# Mutating a minibinder against yeast Atg27

The target was the MRH domain of autophagy-related protein 27 from Saccharomyces cerevisiae: LSCEKHDVLKKYQVGKFSSLTSTERDTPPSTTIEKWWINVCEEHTVEPPEDCKKNDMLCGLTDVILPGKDAITTQIIDFDKNIGFNVEETESALTLTLKGATWGANSFDAKLEFQCNDNMKQDELTSHTWADKSIQLTLKGPSGCLK

The starting design was a 94-residue minibinder: NDKDVLENLKKQVLNILKDEPKPSVKEKVIKILNGTEDPKEIALRLIDFLIKEAPELKDYLDRMRKYLENGKLDADELKDYGIATVAVYKMGQQ

Predicted structure:
């Protein structure tokens, strides 16, 4: 996707960045790790994880890890750029709505909310929420800022 | 909401067990997943069952139970424990 040819996305810094975010959650004695690879445009500043596809706009991975054991991937949810997306602007955020990921027998949507913060060098995941057949991710950083 | 959390729990557990060689294990796990809407109870019942299936994992699973019983966990955290219990069982097979 060339963000310079998109009437809305071309106004934002989102085209300069791809990112890999990670959150750890305690499930002692194991650890549960959730990763989201985010790449809205053609440029790849961060390579996708092995289980993600290079043409993904969004790829979510969940792993459970335990010292001395191979990790178990419990979830892979990816959204291909070619399936389509909608873009919405608010005063505080640039939001993309993605469709078409498949998880089991059902399809899922995702919302990516980019809240502008020019003081950050990269986007950071500040929240994620599962809703009825959708996932919402909120990131804070430069991608949601105007050029 | 709690319903979306429960659905995600079920999907992740069934994904871990998609290639489970013992049909009786998969059938029992499905019954546990469908037997209650309480994610804490699901996690505890999974622990109880999987300790019997894989006694070599008892130490790991007993520690998970202790955290579940002693903690004030929200629905997402309880989901994580249910998923992690089955993931640990899978690790014991490989």
């Amino acid at each position: 996707l060339s963000c310079e040819k998109h009437d809305v996305l071309k106004k934002y810094q989102v085209g300069k960045f791809s990112s890999l975010t990670s959150t750890e959650r305690d499930t002692p004695p194991s650890t549960t790790i959730e990763k989201w690879w985010i790449n809205v445009c053609e440029e790849h500043t961060v390579e996708p994880p092995e289980d993600c596809k290079k043409n993904d706009m969004l790829c979510g991975l969940t792993d459970v890890i335990l010292p001395g054991k191979d990790a178990i991937t419990t979830q892979i949810i990816d959204f291909d750029k070619n399936i389509g997306f909608n873009v919405e602007e608010t005063e505080s955020a640039l939001t993309l709505t993605l469709k078409g990921a498949t998880w089991g027998a059902n399809s899922f949507d995702a919302k990516l909310e980019f809240q502008c913060n020019d003081n950050m060098k990269q986007d950071e995941l500040t929240s994620h929420t599962w809703a009825d057949k959708s996932i919402q991710l909120t990131l804070k950083g430069p991608s949601g800022c105007l050029k | 909401n709690d319903k979306d959390v429960l659905e995600n729990l079920k999907k992740q557990v069934l994904n871990i067990l998609k290639d489970e060689p013992k049909p009786s294990v998969k059938e029992k796990v499905i019954k546990i997943l469908n037997g209650t809407e309480d994610p804490k109870e699901i996690a505890l019942r999974l622990i109880d069952f999987l300790i019997k299936e894989a006694p070599e994992l008892k130490d790991y699973l007993d520690r998970m139970r202790k955290y579940l019983e002693n903690g004030k966990l929200d629905a997402d955290e309880l989901k994580d424990y249910g998923i992690a219990t089955v993931a640990v069982y899978k690790m014991g097979q490989q």

The site was mostly a surface of strands. Binder helix 1 lay against the target's T74, Q75 and W103, helix 4 met the loop at P28 and P29, and helix 5 crossed T27, V64 and I72.

All structures and binding outcomes here were computed, and none was measured in an assay. Each candidate was made from the best design so far, called the template, and compared with it.

## N15→W and A87→R

Binder N15 hydrogen-bonded to the backbone of target T74 and packed against W103, while binder A87 rested on target V64 and I72. With both mutations, predicted binding was far looser, and no reliable pose emerged. Losing a hydrogen bond or crowding the alanine's position could each have been responsible.

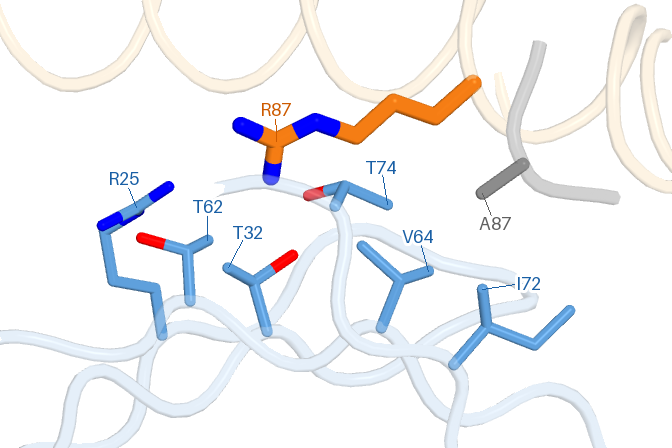
A87→R near target V64, I72 and T74, with the old side chain gray, the new one orange and target residues blue. Dashes in these pictures mark polar contacts in a single prediction; the text counts only contacts that most of the models share.

## A87→V

This candidate changed only the alanine facing target V64 and I72. Valine shifted predicted binding very unfavorably, leaving the model unable to place the binder with confidence. It adds just two methyl groups, which suggests there was little spare room, although its branched shape also suits helices less well.

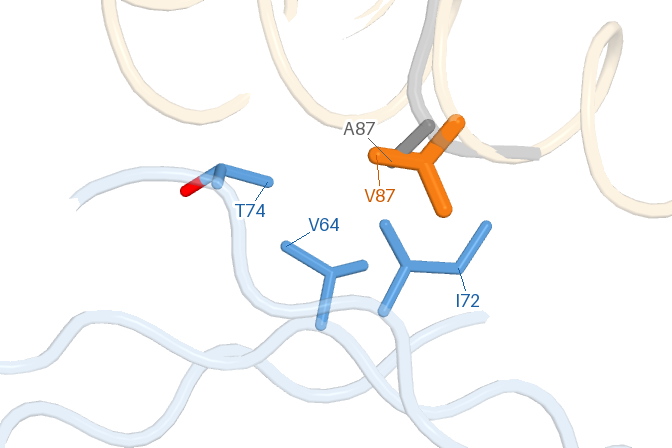
A87→V beside target V64, I72 and T74.

## R63→V

Binder R63, on helix 4, leaned on target P29. When valine was introduced, predicted binding was essentially unchanged, and the template stayed. V63 touched both P28 and P29 of the target. A nonpolar contact with the proline rings apparently served as well as the arginine had.

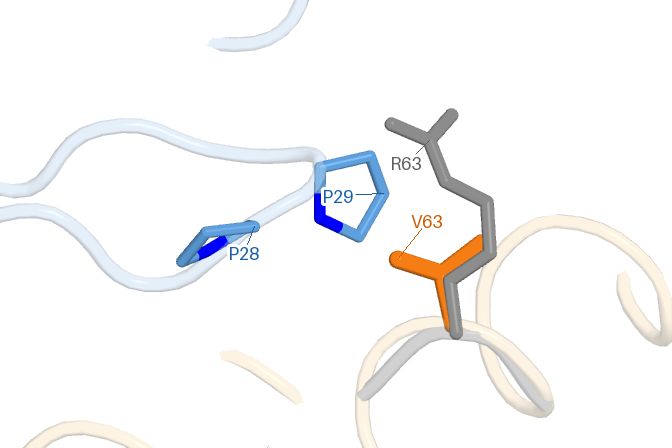
R63→V beside target P28 and P29.

## K79→F and A87→M

Binder K79 had no lasting contact with the target, whereas A87 sat against target V64 and I72. The double mutant was predicted to grip far less tightly and had no dependable pose. F79 could not be ruled out as the cause, but every candidate that enlarged A87 had suffered, making crowding there the simpler explanation.

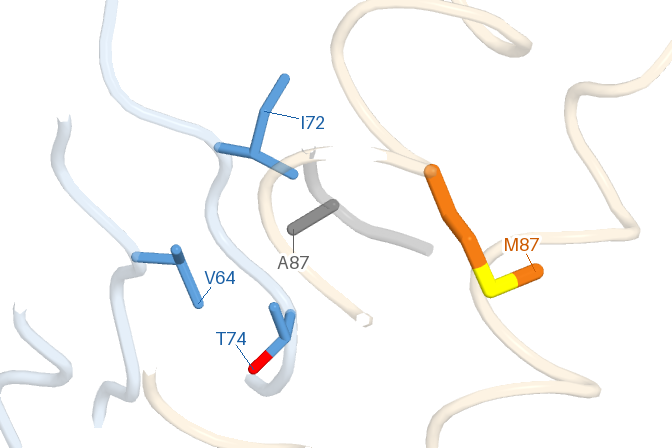
A87→M, laid onto the earlier design's pose, with target V64, I72 and T74.

## I16→M

Binder I16, on helix 1, packed against target I72 and T74. Methionine was predicted to be neutral for binding and was not kept. It reached the same residues, so either hydrophobic side chain seemed able to cover this patch.

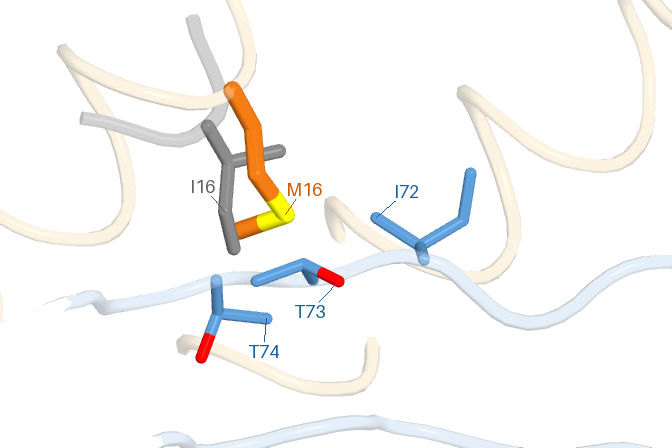
I16→M near target I72, T73 and T74.

## Y60→E and Y81→V

Binder Y60 lay on target P29 and L66, and binder Y81 on target T27 and P28. Replacing both tyrosines gave tighter predicted binding, and this candidate became the template.

E60 kept the contact with target P29, V81 only grazed T27, and binder K11 now reached target N106. Removing the bulky rings may have let the binder settle differently, but the contacts did not clearly explain the gain, and neither mutation could be credited alone.

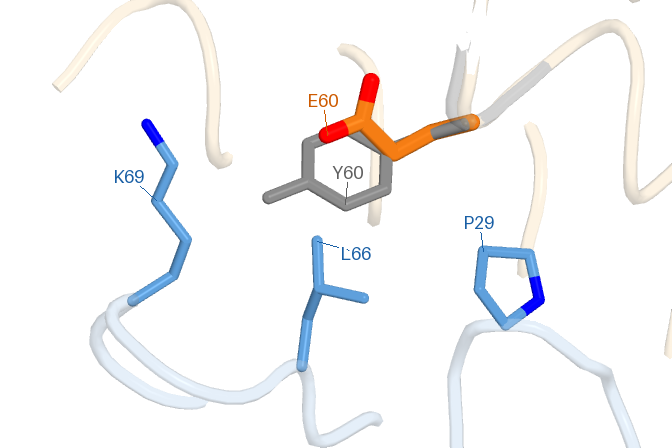
Y60→E near target P29, L66 and K69.

## A84→I

Binder A84, one helical turn from A87, packed against target T27 and V64. Isoleucine moved predicted binding sharply in the unfavorable direction, and no trustworthy pose was found. Its hydrophobicity might have suited V64, but helix 5 probably lay too close to the strands to admit it.

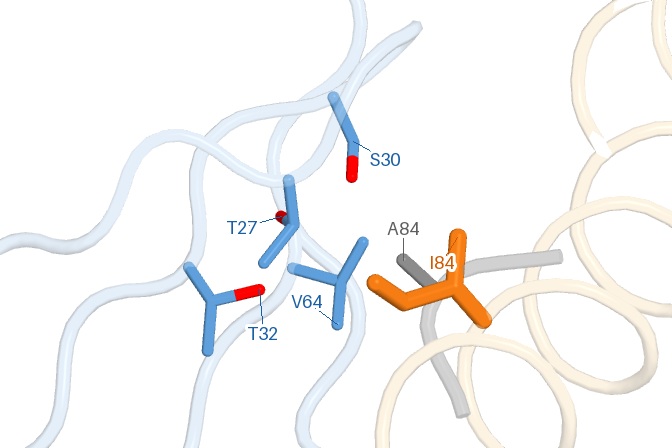
A84→I among target T27, S30, T32 and V64.

## A84→D

The same alanine, facing target T27 and V64, next became aspartate. Predicted binding was greatly weakened, again without a reliable pose. Besides adding bulk, aspartate would probably have had to shed water from its charged group to fit beside the target's valine.

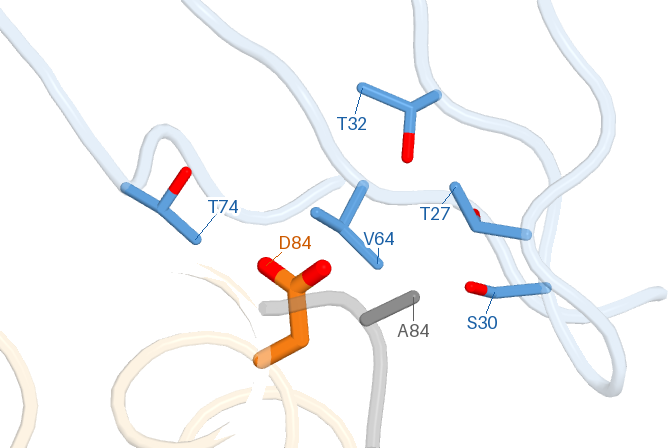
A84→D among target T27, T32, V64 and T74.

## K11→N

Binder K11, on helix 1, lay against target W103 and N106. The asparagine form was predicted to grip more tightly and became the template, with E60 and V81 carried along.

N11 kept the packing on W103 and formed a hydrogen bond to N106. A short amide can donate and accept hydrogen bonds and has less flexibility to lose than lysine, which plausibly explained the gain. It came despite binder K79 now sitting near the like-charged target R25.

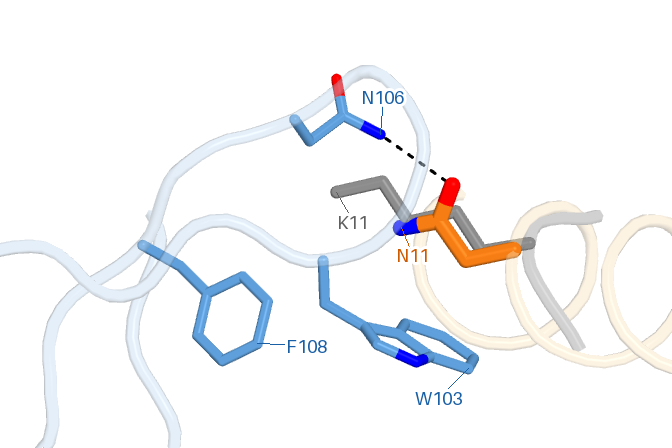
K11→N near target W103, N106 and F108.

## M64→E

Binder M64, on helix 4, packed against target P29. Glutamate was predicted to be detrimental to binding. E64 only brushed target T27, P28 and P29. Proline offers a nonpolar ring and no backbone NH to pair with a carboxylate, so methionine was probably the better partner.

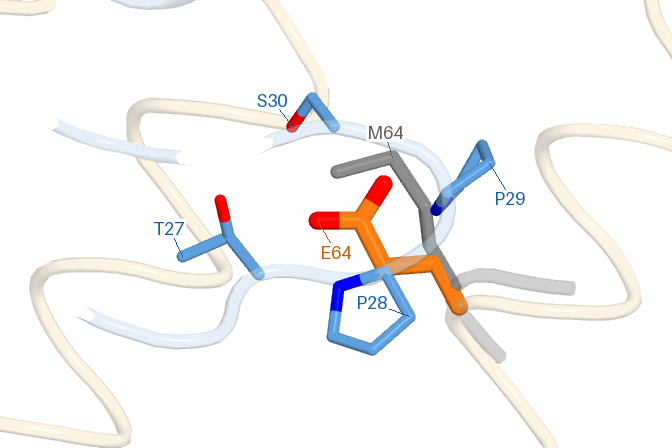
M64→E beside target T27, P28, P29 and S30.

## A84→V

This candidate put valine where binder A84 met target T27 and V64. Predicted binding was much looser. V84 still touched both residues, and binder D80 picked up target T27, but binder N15 lost its packing on target W103. Even a modest enlargement on helix 5 seemed to disturb the fit of helix 1.

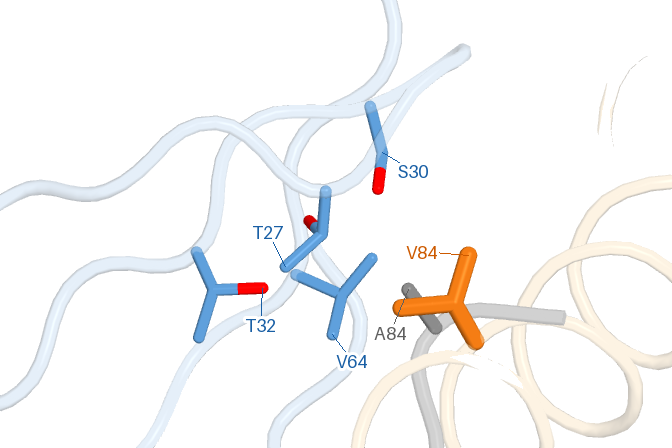
A84→V among target T27, S30, T32 and V64.

## E7→K

In the template, binder E7 packed against target N106 and hydrogen-bonded to it. Reversing its charge shifted predicted binding unfavorably. K7 lost those contacts and sat near the positive target K133. Binder D4 also lost its hydrogen bond to the K133 backbone and lay near the negative target D132. Lost bonds and added repulsion likely both contributed.

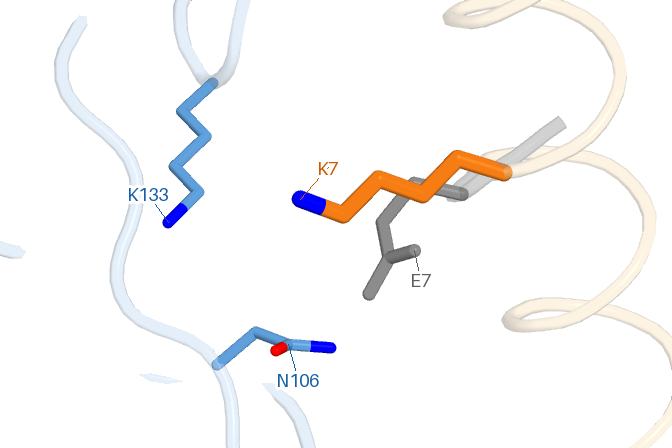
E7→K near target N106 and K133.

## M91→W

Binder M91, on helix 5, nestled among target V64, I65, L66, K69 and I72. With tryptophan introduced, predicted binding was weakened.

W91 retained only L66 and K69. Binder V88 gained a contact with target L66, but binder Q12 and I16 stopped packing on target T74 and I72, respectively. The rigid ring probably could not follow a surface that flexible methionine had fitted.

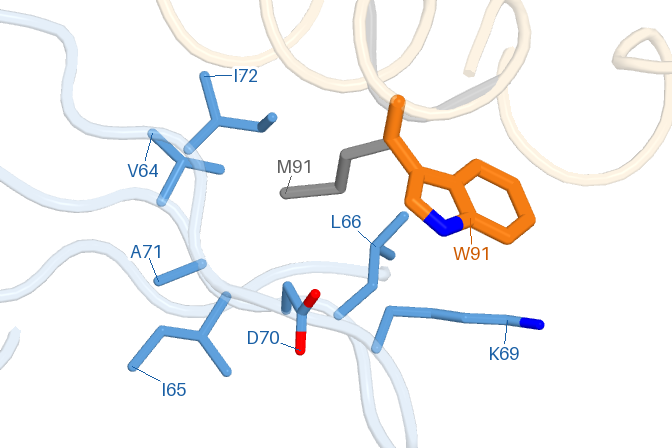
M91→W near target V64, I65, L66, K69 and I72.

## I83→L and K90→R

On helix 5, binder I83 packed against target T74, and binder K90 against target I72. Despite the conservative substitutions, this form was predicted to grip far less tightly.

R90 still reached I72, but L83 made no consistent contact. Binder N11 lost its packing on target W103, Q12 its packing on T74, and N15 its hydrogen bond to the T74 backbone. This hinted that isoleucine's shape helped seat both helices, though the two mutations were not separated.

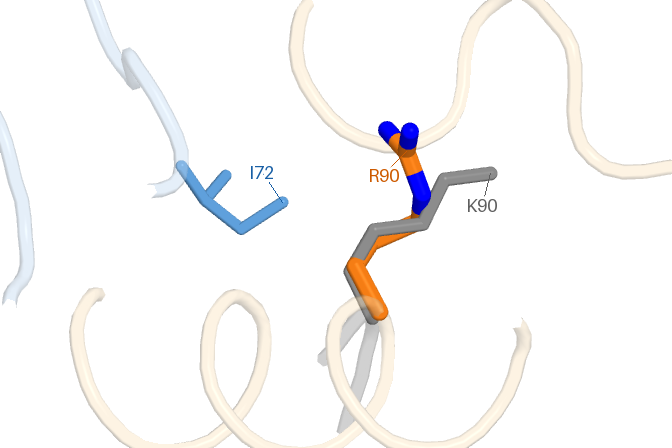
K90→R beside target I72.

## Q12→W and I83→V

Binder Q12 hydrogen-bonded to target T74 and packed against T74, Q75 and W103, while binder I83 also touched T74. Together, the mutations were predicted to be highly detrimental.

V83 stayed on T74, but W12 left it, bonding to Q75 and packing on Q75 and W103. Binder E7 and N8 lost their hydrogen bonds to target N106 and Q75, and binder D80 approached the like-charged target E34. The large ring may have displaced helix 1, although V83 could have shared the blame.

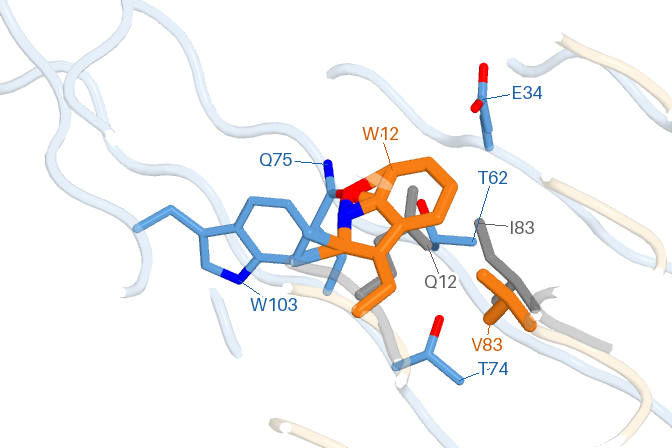
Q12→W and I83→V with target E34, T62, T74, Q75 and W103.

## A84→K

Here lysine replaced the binder alanine resting on target T27 and V64. Predicted binding was far looser.

K84 nevertheless made extensive contacts, including hydrogen bonds to target T27, T32 and the R25 backbone. Meanwhile, binder I16 and A87 both lost touch with target I72. As with the other replacements for A84, extra bulk seemed to spoil the close fit, and new hydrogen bonds did not make up for it.

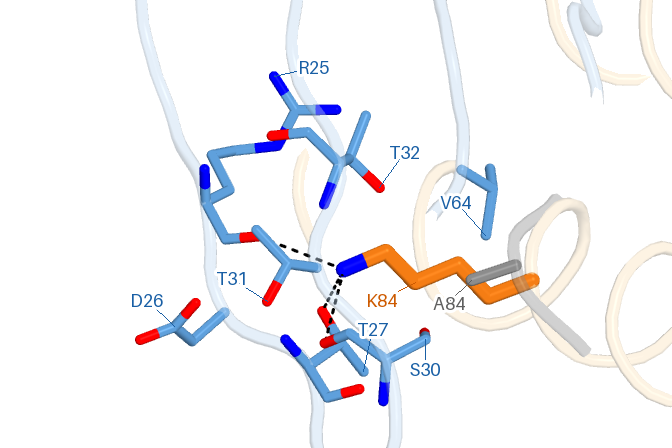
A84→K near target R25, T27, S30, T32 and V64.

## N8→S

Binder N8 hydrogen-bonded to target Q75 and packed on W130. Serine shifted predicted binding unfavorably. S8 scarcely reached Q75, and binder D4 lost its contacts with target W130 and the K133 backbone. Binder E7 gained a salt bridge to K133, but serine was probably too short to hold this end of helix 1 in place.

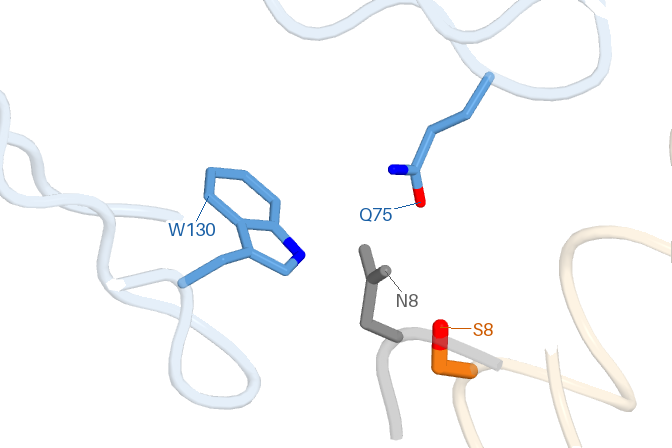
N8→S near target Q75 and W130.

## R63→Q

Binder R63 still rested against target P29. When glutamine was introduced, predicted binding was weakened. Q63 kept that contact, while the distant binder D4 lost its packing on target W130 and A131. Valine had been tolerated here in an earlier template, so arginine itself did not seem essential, and the local contacts left this result unexplained.

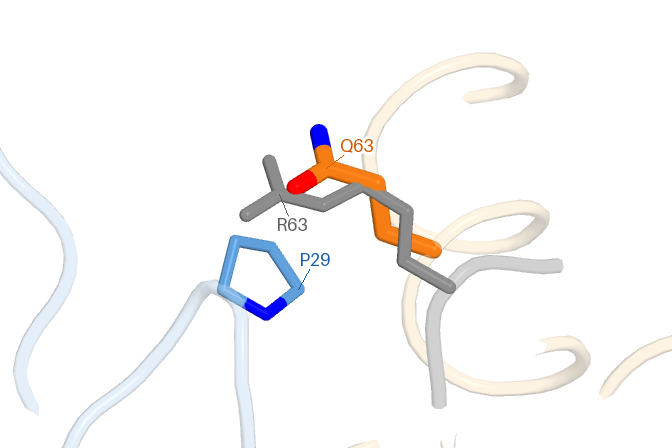
R63→Q beside target P29.

## The final design

The best design carried K11→N, Y60→E and Y81→V. It was predicted to bind better than the start, with a confidently modelled interface.

Its sequence was: NDKDVLENLKNQVLNILKDEPKPSVKEKVIKILNGTEDPKEIALRLIDFLIKEAPELKDELDRMRKYLENGKLDADELKDVGIATVAVYKMGQQ

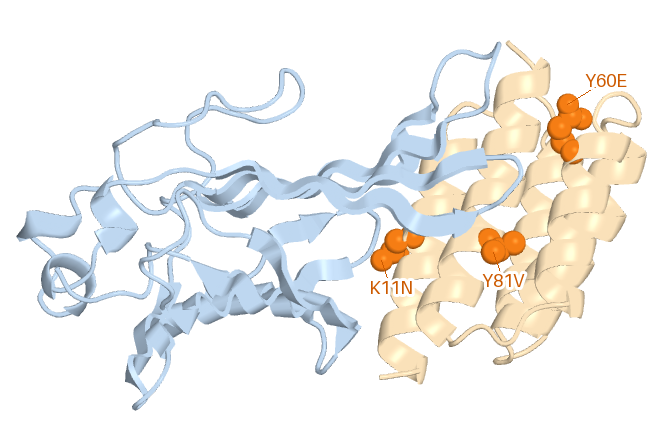
The final complex, with the target pale blue, the binder pale orange and side chains that differ from the start as orange spheres.

## What this target wants

On binder helix 5, the predictions favored alanine at 84 and 87, close against target T27, V64 and I72. Flexible methionine at binder position 91 suited the patch around target L66. Keeping binder I83 and K90 was also favored, though the evidence came only from paired mutations.

On helix 1, they favored polar side chains of the right reach: binder E7 and N11 for target N106, and binder N8 for target Q75. Binder Q12 and N15 hydrogen-bonded to target T74, but were never changed alone. Binder position 16 accepted isoleucine or methionine.

At the target's proline loop, the predictions preferred methionine to glutamate at binder position 64, tolerated arginine or valine at 63, and favored E60 with V81 over the two tyrosines.

They argued against enlarging either alanine, placing tryptophan at 91, shortening N8, putting glutamine at 63, or bringing a positive charge at 7 near target K133. Above all, they favored keeping helices 1 and 5 seated together, since new contacts on one often came with losses on the other.